# Reading the interface between a minibinder and a fungal peptidase

The target, a peptidase A1 domain-containing protein from Agaricomycetes, presents a surface of loops, strands and short helices, where nonpolar side chains lie among exposed backbone groups and a few charges. A 66-residue minibinder covers this surface with its strands and connecting loops. All structures and binding effects described here are computed, not measured.

Target sequence: MIRRSHALTGGVDYTKFIGLIHYAPLTSTSPASRYWGVDQTITYGSSPILSKAAGIVDTGTTLILIATDAFNLYQTATGGVLDNNVGLLSITPSQYSALKNLDFNINGKTYSLTPNGQIWPRSLNSVIGGSSSSIYLIVADMGTPTIGKGLDFINGQKFLERFYTVYDTTNKQIGFAITPYTTATSN

Starting binder sequence: MIKRELPGGMKLEVRQNDDIVVVKISLPFGFMIIILFRKEDIENGIVIAEFVDSRDGERKRVRVKL

Co-folded model of the target and the binder:
Amino acid sequence: MIRRSHALTGGVDYTKFIGLIHYAPLTSTSPASRYWGVDQTITYGSSPILSKAAGIVDTGTTLILIATDAFNLYQTATGGVLDNNVGLLSITPSQYSALKNLDFNINGKTYSLTPNGQIWPRSLNSVIGGSSSSIYLIVADMGTPTIGKGLDFINGQKFLERFYTVYDTTNKQIGFAITPYTTATSN
Amino acid sequence: MIKRELPGGMKLEVRQNDDIVVVKISLPFGFMIIILFRKEDIENGIVIAEFVDSRDGERKRVRVKL
């Protein structure tokens, strides 16, 4: 299920998340600072994928995009193979069963994207040109090297549908929380 | 399915089912952006895909008549 981002007028909707909202300052690193930019680290299981880098949270992007160096590590760790017709990594059912959490650390708090959160909804494979029997990963190559660019990831809707997000223009910060959907298995 | 060539070496592909529209924008070197719209949110058969182009860090807009 695809959820709209919650850029709410008039404040936080306490019915939409579980526990506490944890806030991160907006990054000052350009060009991520032109948008809703944060600093984050990404690990896959216990394996480093992206060291602390600047990037953005973006409701207009569906996928989670990461710099090429980080993407190559993720591809190797998952065993994914690029499906050139779809443009996403494909994995086998056995590889899906072995998937680990993809962990996003933002200002000291870890947000875990489960194996189910890392795949495209299988019922929707046809709309991306995929086969009904295939399993596609929604972490993709941003096409830029990691070092020195100031925009090394884009956390799109596939991240945002699992985590409640607060865009705090007043205090120039972004809040994140887990939701009842953080651990959904409907994909 | 709609396919278009776009400025800057980008390629556009649009697919849909009864409920959703998926816009794929392929950039050079295999880089790709996917944007999903719910049909209930589309007005006058027009989708506007906005994304940040990682090559220059600039926000781009692509307008598509379905």

Each round mutates the best design so far and is judged against it.

## The fourth strand and its neighbors

Round 1 makes I34M in the binder's fourth strand. In this model, the mutation appears to leave the binder far better at binding the target. Ile34 rests against target Leu63 and Leu88, while its backbone hydrogen-bonds to target Thr62. Met34 keeps those bonds and the Leu63 contact, and trades Leu88 for packing against target Thr62, Trp120 and Ile128. Binder Met32 also gains contact with target Leu63 and Leu88. The longer, flexible side chain probably fits this nonpolar patch better than branched isoleucine. I34M is carried forward.

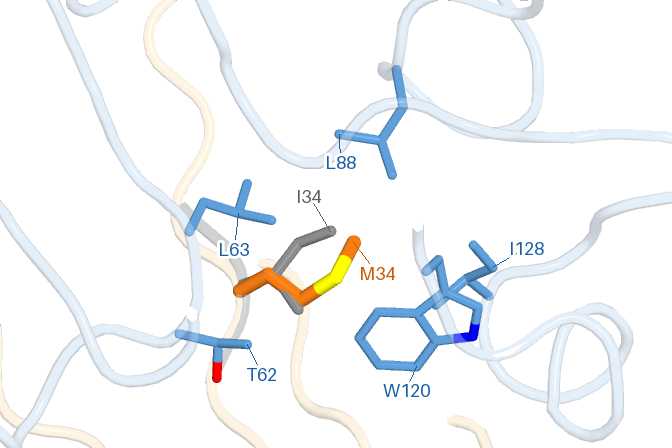
I34M, with the old side chain in gray, the new one in orange, and target Thr62, Leu63, Leu88, Trp120 and Ile128 in blue. In every panel, a dashed line is a polar contact in that particular model; some don't hold up in repeat predictions, and the text doesn't count them.

Round 2 makes V52K in the fifth strand. The variant's predicted binding falls far below that of the best design so far. Val52 nestles against target Tyr35 and Ile56, whereas lysine only grazes Tyr35. The backbone-to-backbone bond between binder Met34 and target Thr62 disappears, as do binder Ser54's packing against target Met142 and binder Gly57's bond to Tyr35. A charge in this nonpolar spot seems to unsettle the wider interface, and Val52 stays.

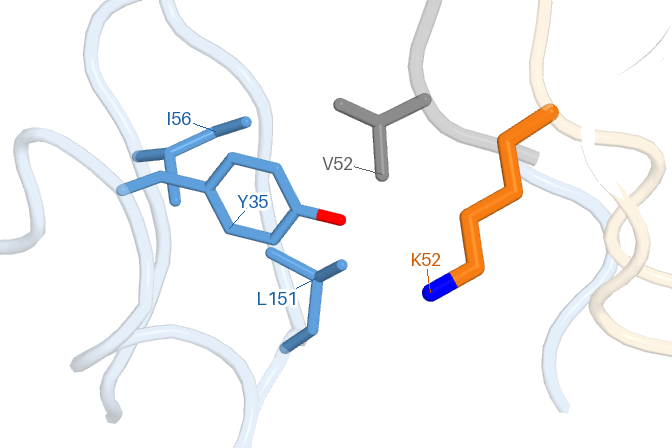
V52K beside target Tyr35, Ile56 and Leu151.

Round 3 tests M32Y in the fourth strand. Compared with the best design so far, it is predicted to reduce affinity sharply. Met32 touches target Leu63, Gly87 and Leu88, but tyrosine keeps only Gly87. Its rigid ring presumably cannot settle against the leucines as methionine does. Met32 is retained.

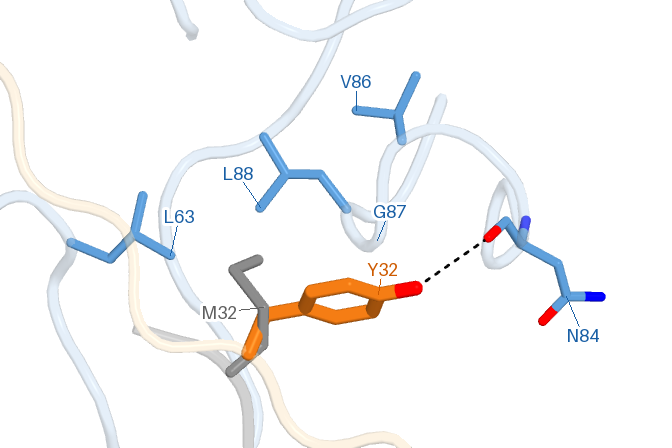
M32Y with target Leu63, Gly87 and Leu88.

Round 4 pairs mutations in the third and fourth strands, S26Y/F31A, and the computed verdict is that they stabilize binding. Ser26 has no lasting contact, while Tyr26 brushes target Asn85, Val86 and Gly87. Ala31 keeps the phenylalanine's contact with target Met142 but gives up target Leu65. Elsewhere, binder Lys24 gains packing against target Ile128 and loses its bond to Asn85, and binder Val22 leaves target Trp120. These mixed changes offer no clear explanation, and neither mutation can be credited alone. Both are carried forward.

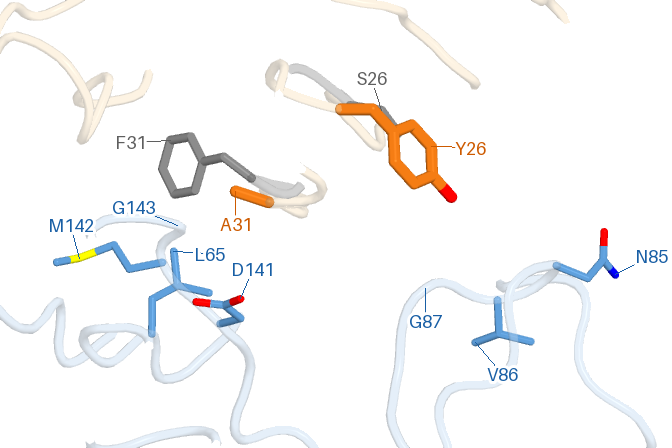
S26Y/F31A with target Leu65, Asn85, Val86, Gly87 and Met142.

## The sixth strand and the loop before it

Round 5 makes E58L in the sixth strand. Once it is made, the binder is expected to grip the target about as tightly as before. Glu58 forms a salt bridge with target Arg34, while leucine merely skims target Arg34 and Tyr35. The bridge apparently adds little, as is common when water competes for the charges. Glu58 stays.

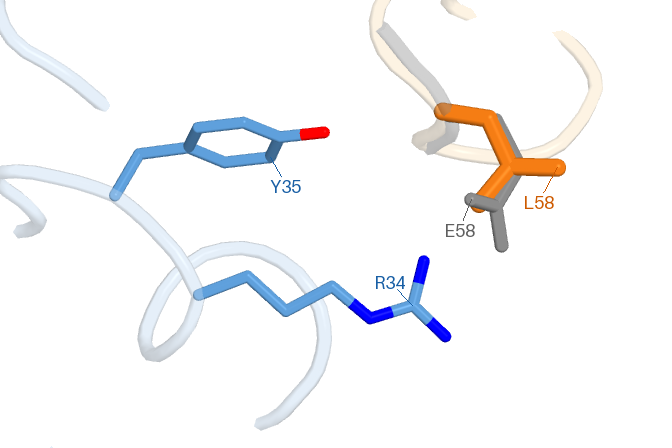
E58L near target Arg34 and Tyr35.

Round 6 changes that position and the preceding loop with S54Y/E58W. This form of the binder is predicted to grip far less tightly. Ser54 lies against target Met142 and hydrogen-bonds to its backbone. Tyr54 instead meets target Tyr35, Ile56, Asp58 and Ile154, with hydrogen bonds to Tyr35 and Asp58. Binder Trp58 loses the salt bridge and finds no stable partner. The new contacts may reflect a shifted binder rather than a better fit, though the pairing leaves the cause uncertain. Neither mutation is kept.

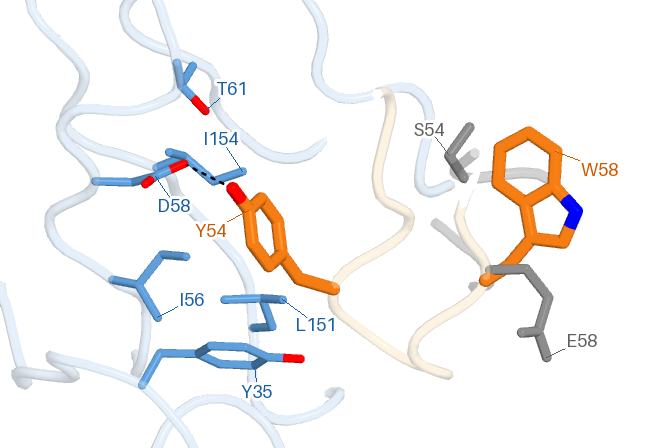
S54Y/E58W, with the old binder laid onto the new pose, near target Tyr35, Ile56, Asp58 and Ile154.

## The third strand and outlying charges

Round 7 makes V22I in the third strand, which appears in the model to leave binding no better or worse. Val22 contacts target Val127 and Ile128, and isoleucine also reaches target Trp120. There seems to be room for the extra carbon but little reward for it, so Val22 remains.

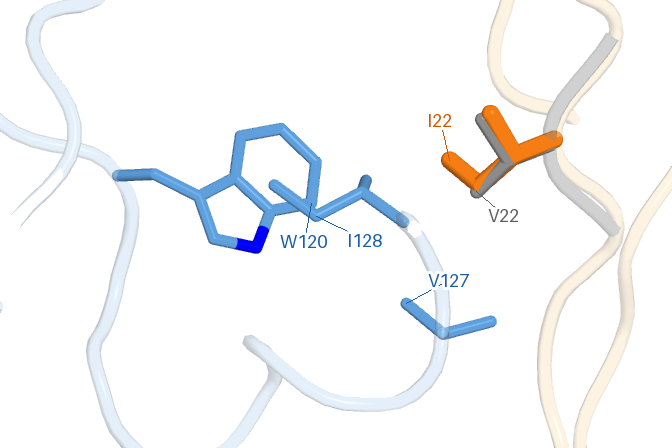
V22I facing target Trp120, Val127 and Ile128.

Round 8 makes I20V on the same strand. The variant's predicted binding parallels that of the best design so far. The shorter side chain keeps target Val127 and lets go of target Leu124, while binder Val22 picks up target Trp120. The Leu124 contact may be dispensable or compensated for. Ile20 stays.

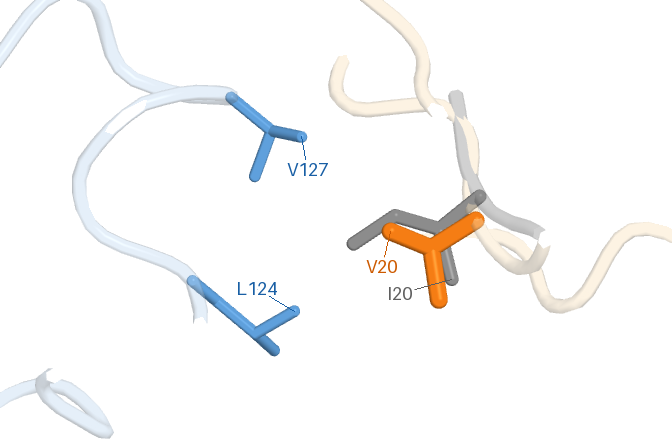
I20V beside target Leu124 and Val127.

Round 9 reverses charges in the second and sixth strands with K11E/E58R, which is predicted to preserve affinity. Binder position 11 makes no sustained contact as either residue. At binder position 58, arginine replaces the salt bridge with a like charge near target Arg34. Tolerance of this, as of leucine, suggests that the bridge matters little. Neither mutation is adopted.

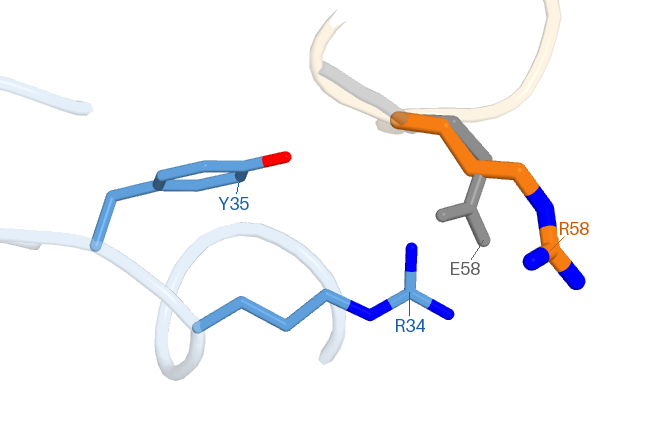
E58R near target Arg34 and Tyr35.

## Contacts with a target loop and helix

Round 10 makes F29N in the loop before the fourth strand, and the model judges it stabilizing for binding. Phe29 has no consistent partner on the target, whereas Asn29 sits against target Gly143 and hydrogen-bonds to its backbone. Glycine leaves its backbone accessible, which probably suits a compact polar side chain. The gain comes even though binder Ile20 loses target Leu124 and binder Leu36 loses its backbone bond to target Thr62. F29N is carried forward.

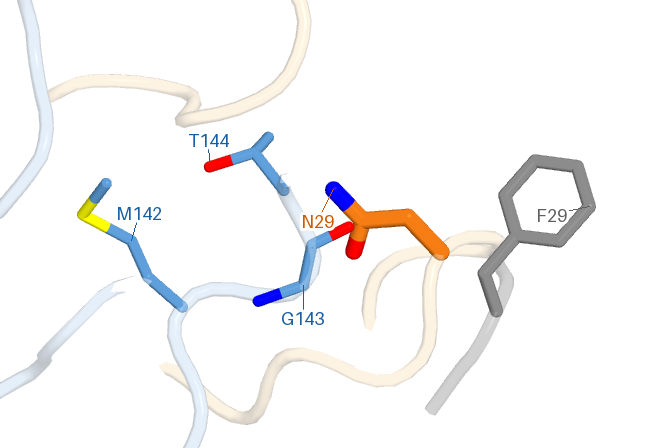
F29N alongside target Met142, Gly143 and Thr144.

Round 11 makes R15T in the second strand. With it in place, the binder is expected to hold on about as tightly as the best design so far. Arg15 lies along target Val127, Ile128 and Gly129. Threonine instead hydrogen-bonds to the Val127 backbone, and binder Met34 loses contact with Ile128. The new bond may offset the lost packing. Arg15 is retained.

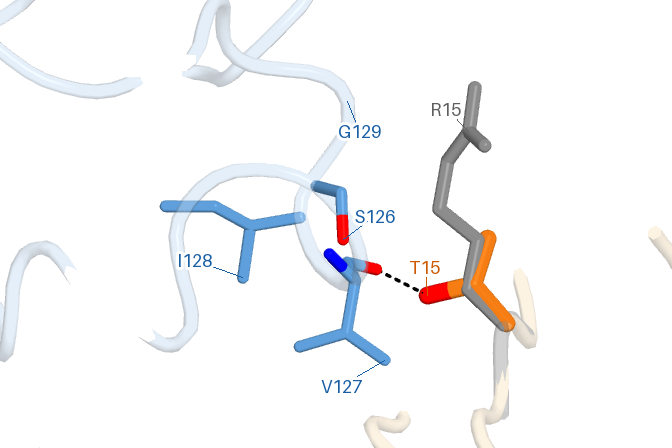
R15T with target Ser126, Val127, Ile128 and Gly129.

Round 12 makes A31S in the fourth strand, a form predicted to grip the target about as tightly. Serine preserves alanine's contact with target Met142 and adds a hydrogen bond to the backbone of target Asp141. That bond may only repay the cost of taking the hydroxyl out of water. Ala31 stays.

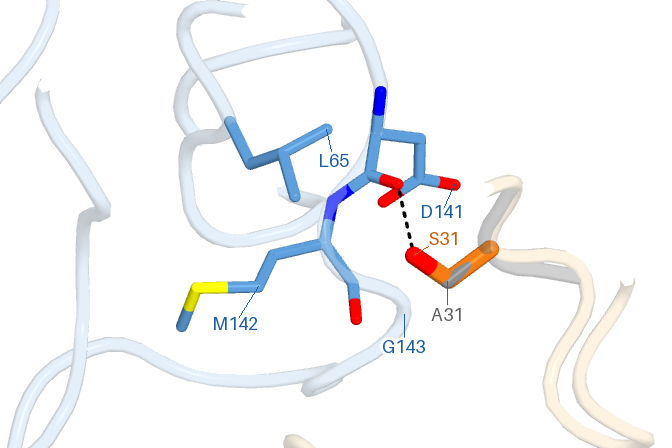
A31S near target Leu65, Asp141, Met142 and Gly143.

Round 13 makes I20Y in the third strand. In the model, the binder appears neither better nor worse at binding. Ile20 touches target Val127, while tyrosine touches target Leu124. Binder Leu36 regains its backbone bond to target Thr62 but stops packing against it. Since valine is tolerated too, position 20 seems undemanding about size. Ile20 remains.

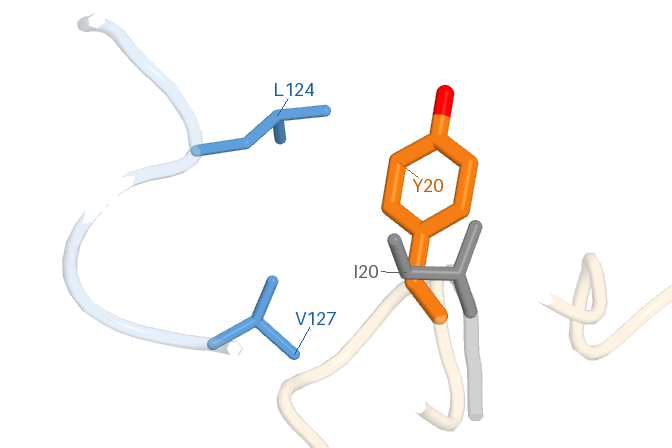
I20Y beside target Leu124 and Val127.

## Further along the fourth strand, and the loop at position 54

Round 14 makes L36F/R38F in the fourth strand. The variant's computed binding falls far short of the best design so far. Leu36 rests against target Thr62 and Trp120, while binder Arg38 has no persistent contact. The model cannot place the mutant reliably, so its contacts cannot explain the result. Crowding by the rings is possible, but neither mutation can be singled out, and both are dropped.

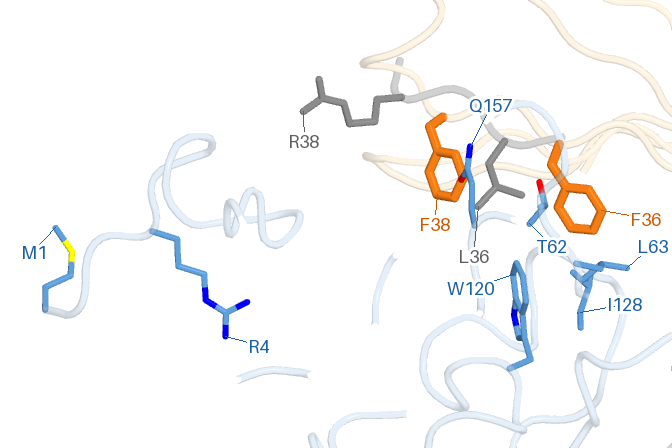
L36F/R38F with target Thr62, Leu63, Trp120 and Ile128.

Round 15 makes S54N in the loop between the fifth and sixth strands. Compared with the best design so far, it is predicted to reduce affinity. Asparagine keeps serine's packing and hydrogen bond with target Met142. However, binder Asn29 loses its bond to target Gly143, even as binder Ile20 regains target Leu124. Extra bulk may disturb the fit against this target loop, which would also be consistent with the tyrosine variant. Ser54 stays.

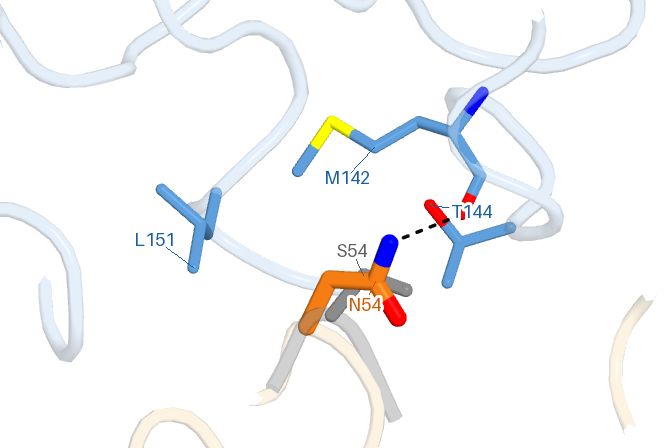
S54N near target Met142, Thr144 and Leu151.

## The interface as a whole

The best design overall carries S26Y/F29N/F31A/I34M. It is predicted to bind far better than the starting binder, and its interface is modelled with confidence.

Its sequence: MIKRELPGGMKLEVRQNDDIVVVKIYLPNGAMIMILFRKEDIENGIVIAEFVDSRDGERKRVRVKL

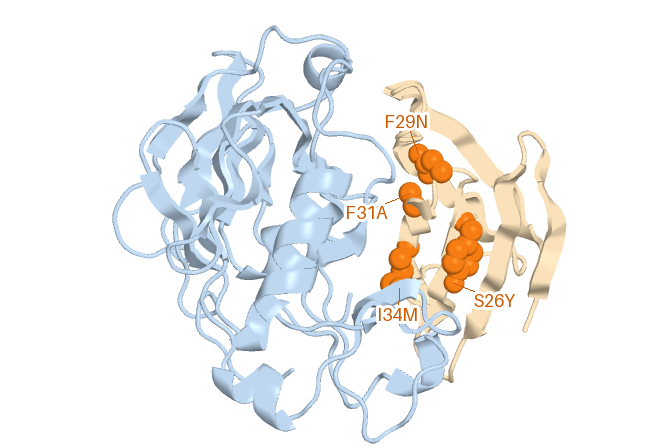
The whole final complex, with the target in pale blue, the binder in pale orange and side chains that differ from the start as orange spheres.

The predictions favor a fourth strand that pairs its backbone with target Thr62 and offers flexible nonpolar side chains. Methionines at binder positions 32 and 34 together cover target Leu63, Leu88, Trp120 and Ile128, with binder Leu36 alongside. Binder position 52 is best served by a compact nonpolar residue against target Tyr35 and Ile56. The backbone of target Met142 and Gly143 suits small polar partners, namely binder Ser54 and Asn29. Binder Tyr26 and a small residue at position 31 are favored together, while positions 15, 20, 22 and 58 accept alternatives without clear gain.

The predictions argue against lysine at binder position 52, tyrosine at 32, enlarging Ser54, and paired phenylalanines at 36 and 38. They favor keeping the nonpolar fit and the bonds to the target backbone intact over simply adding contacts.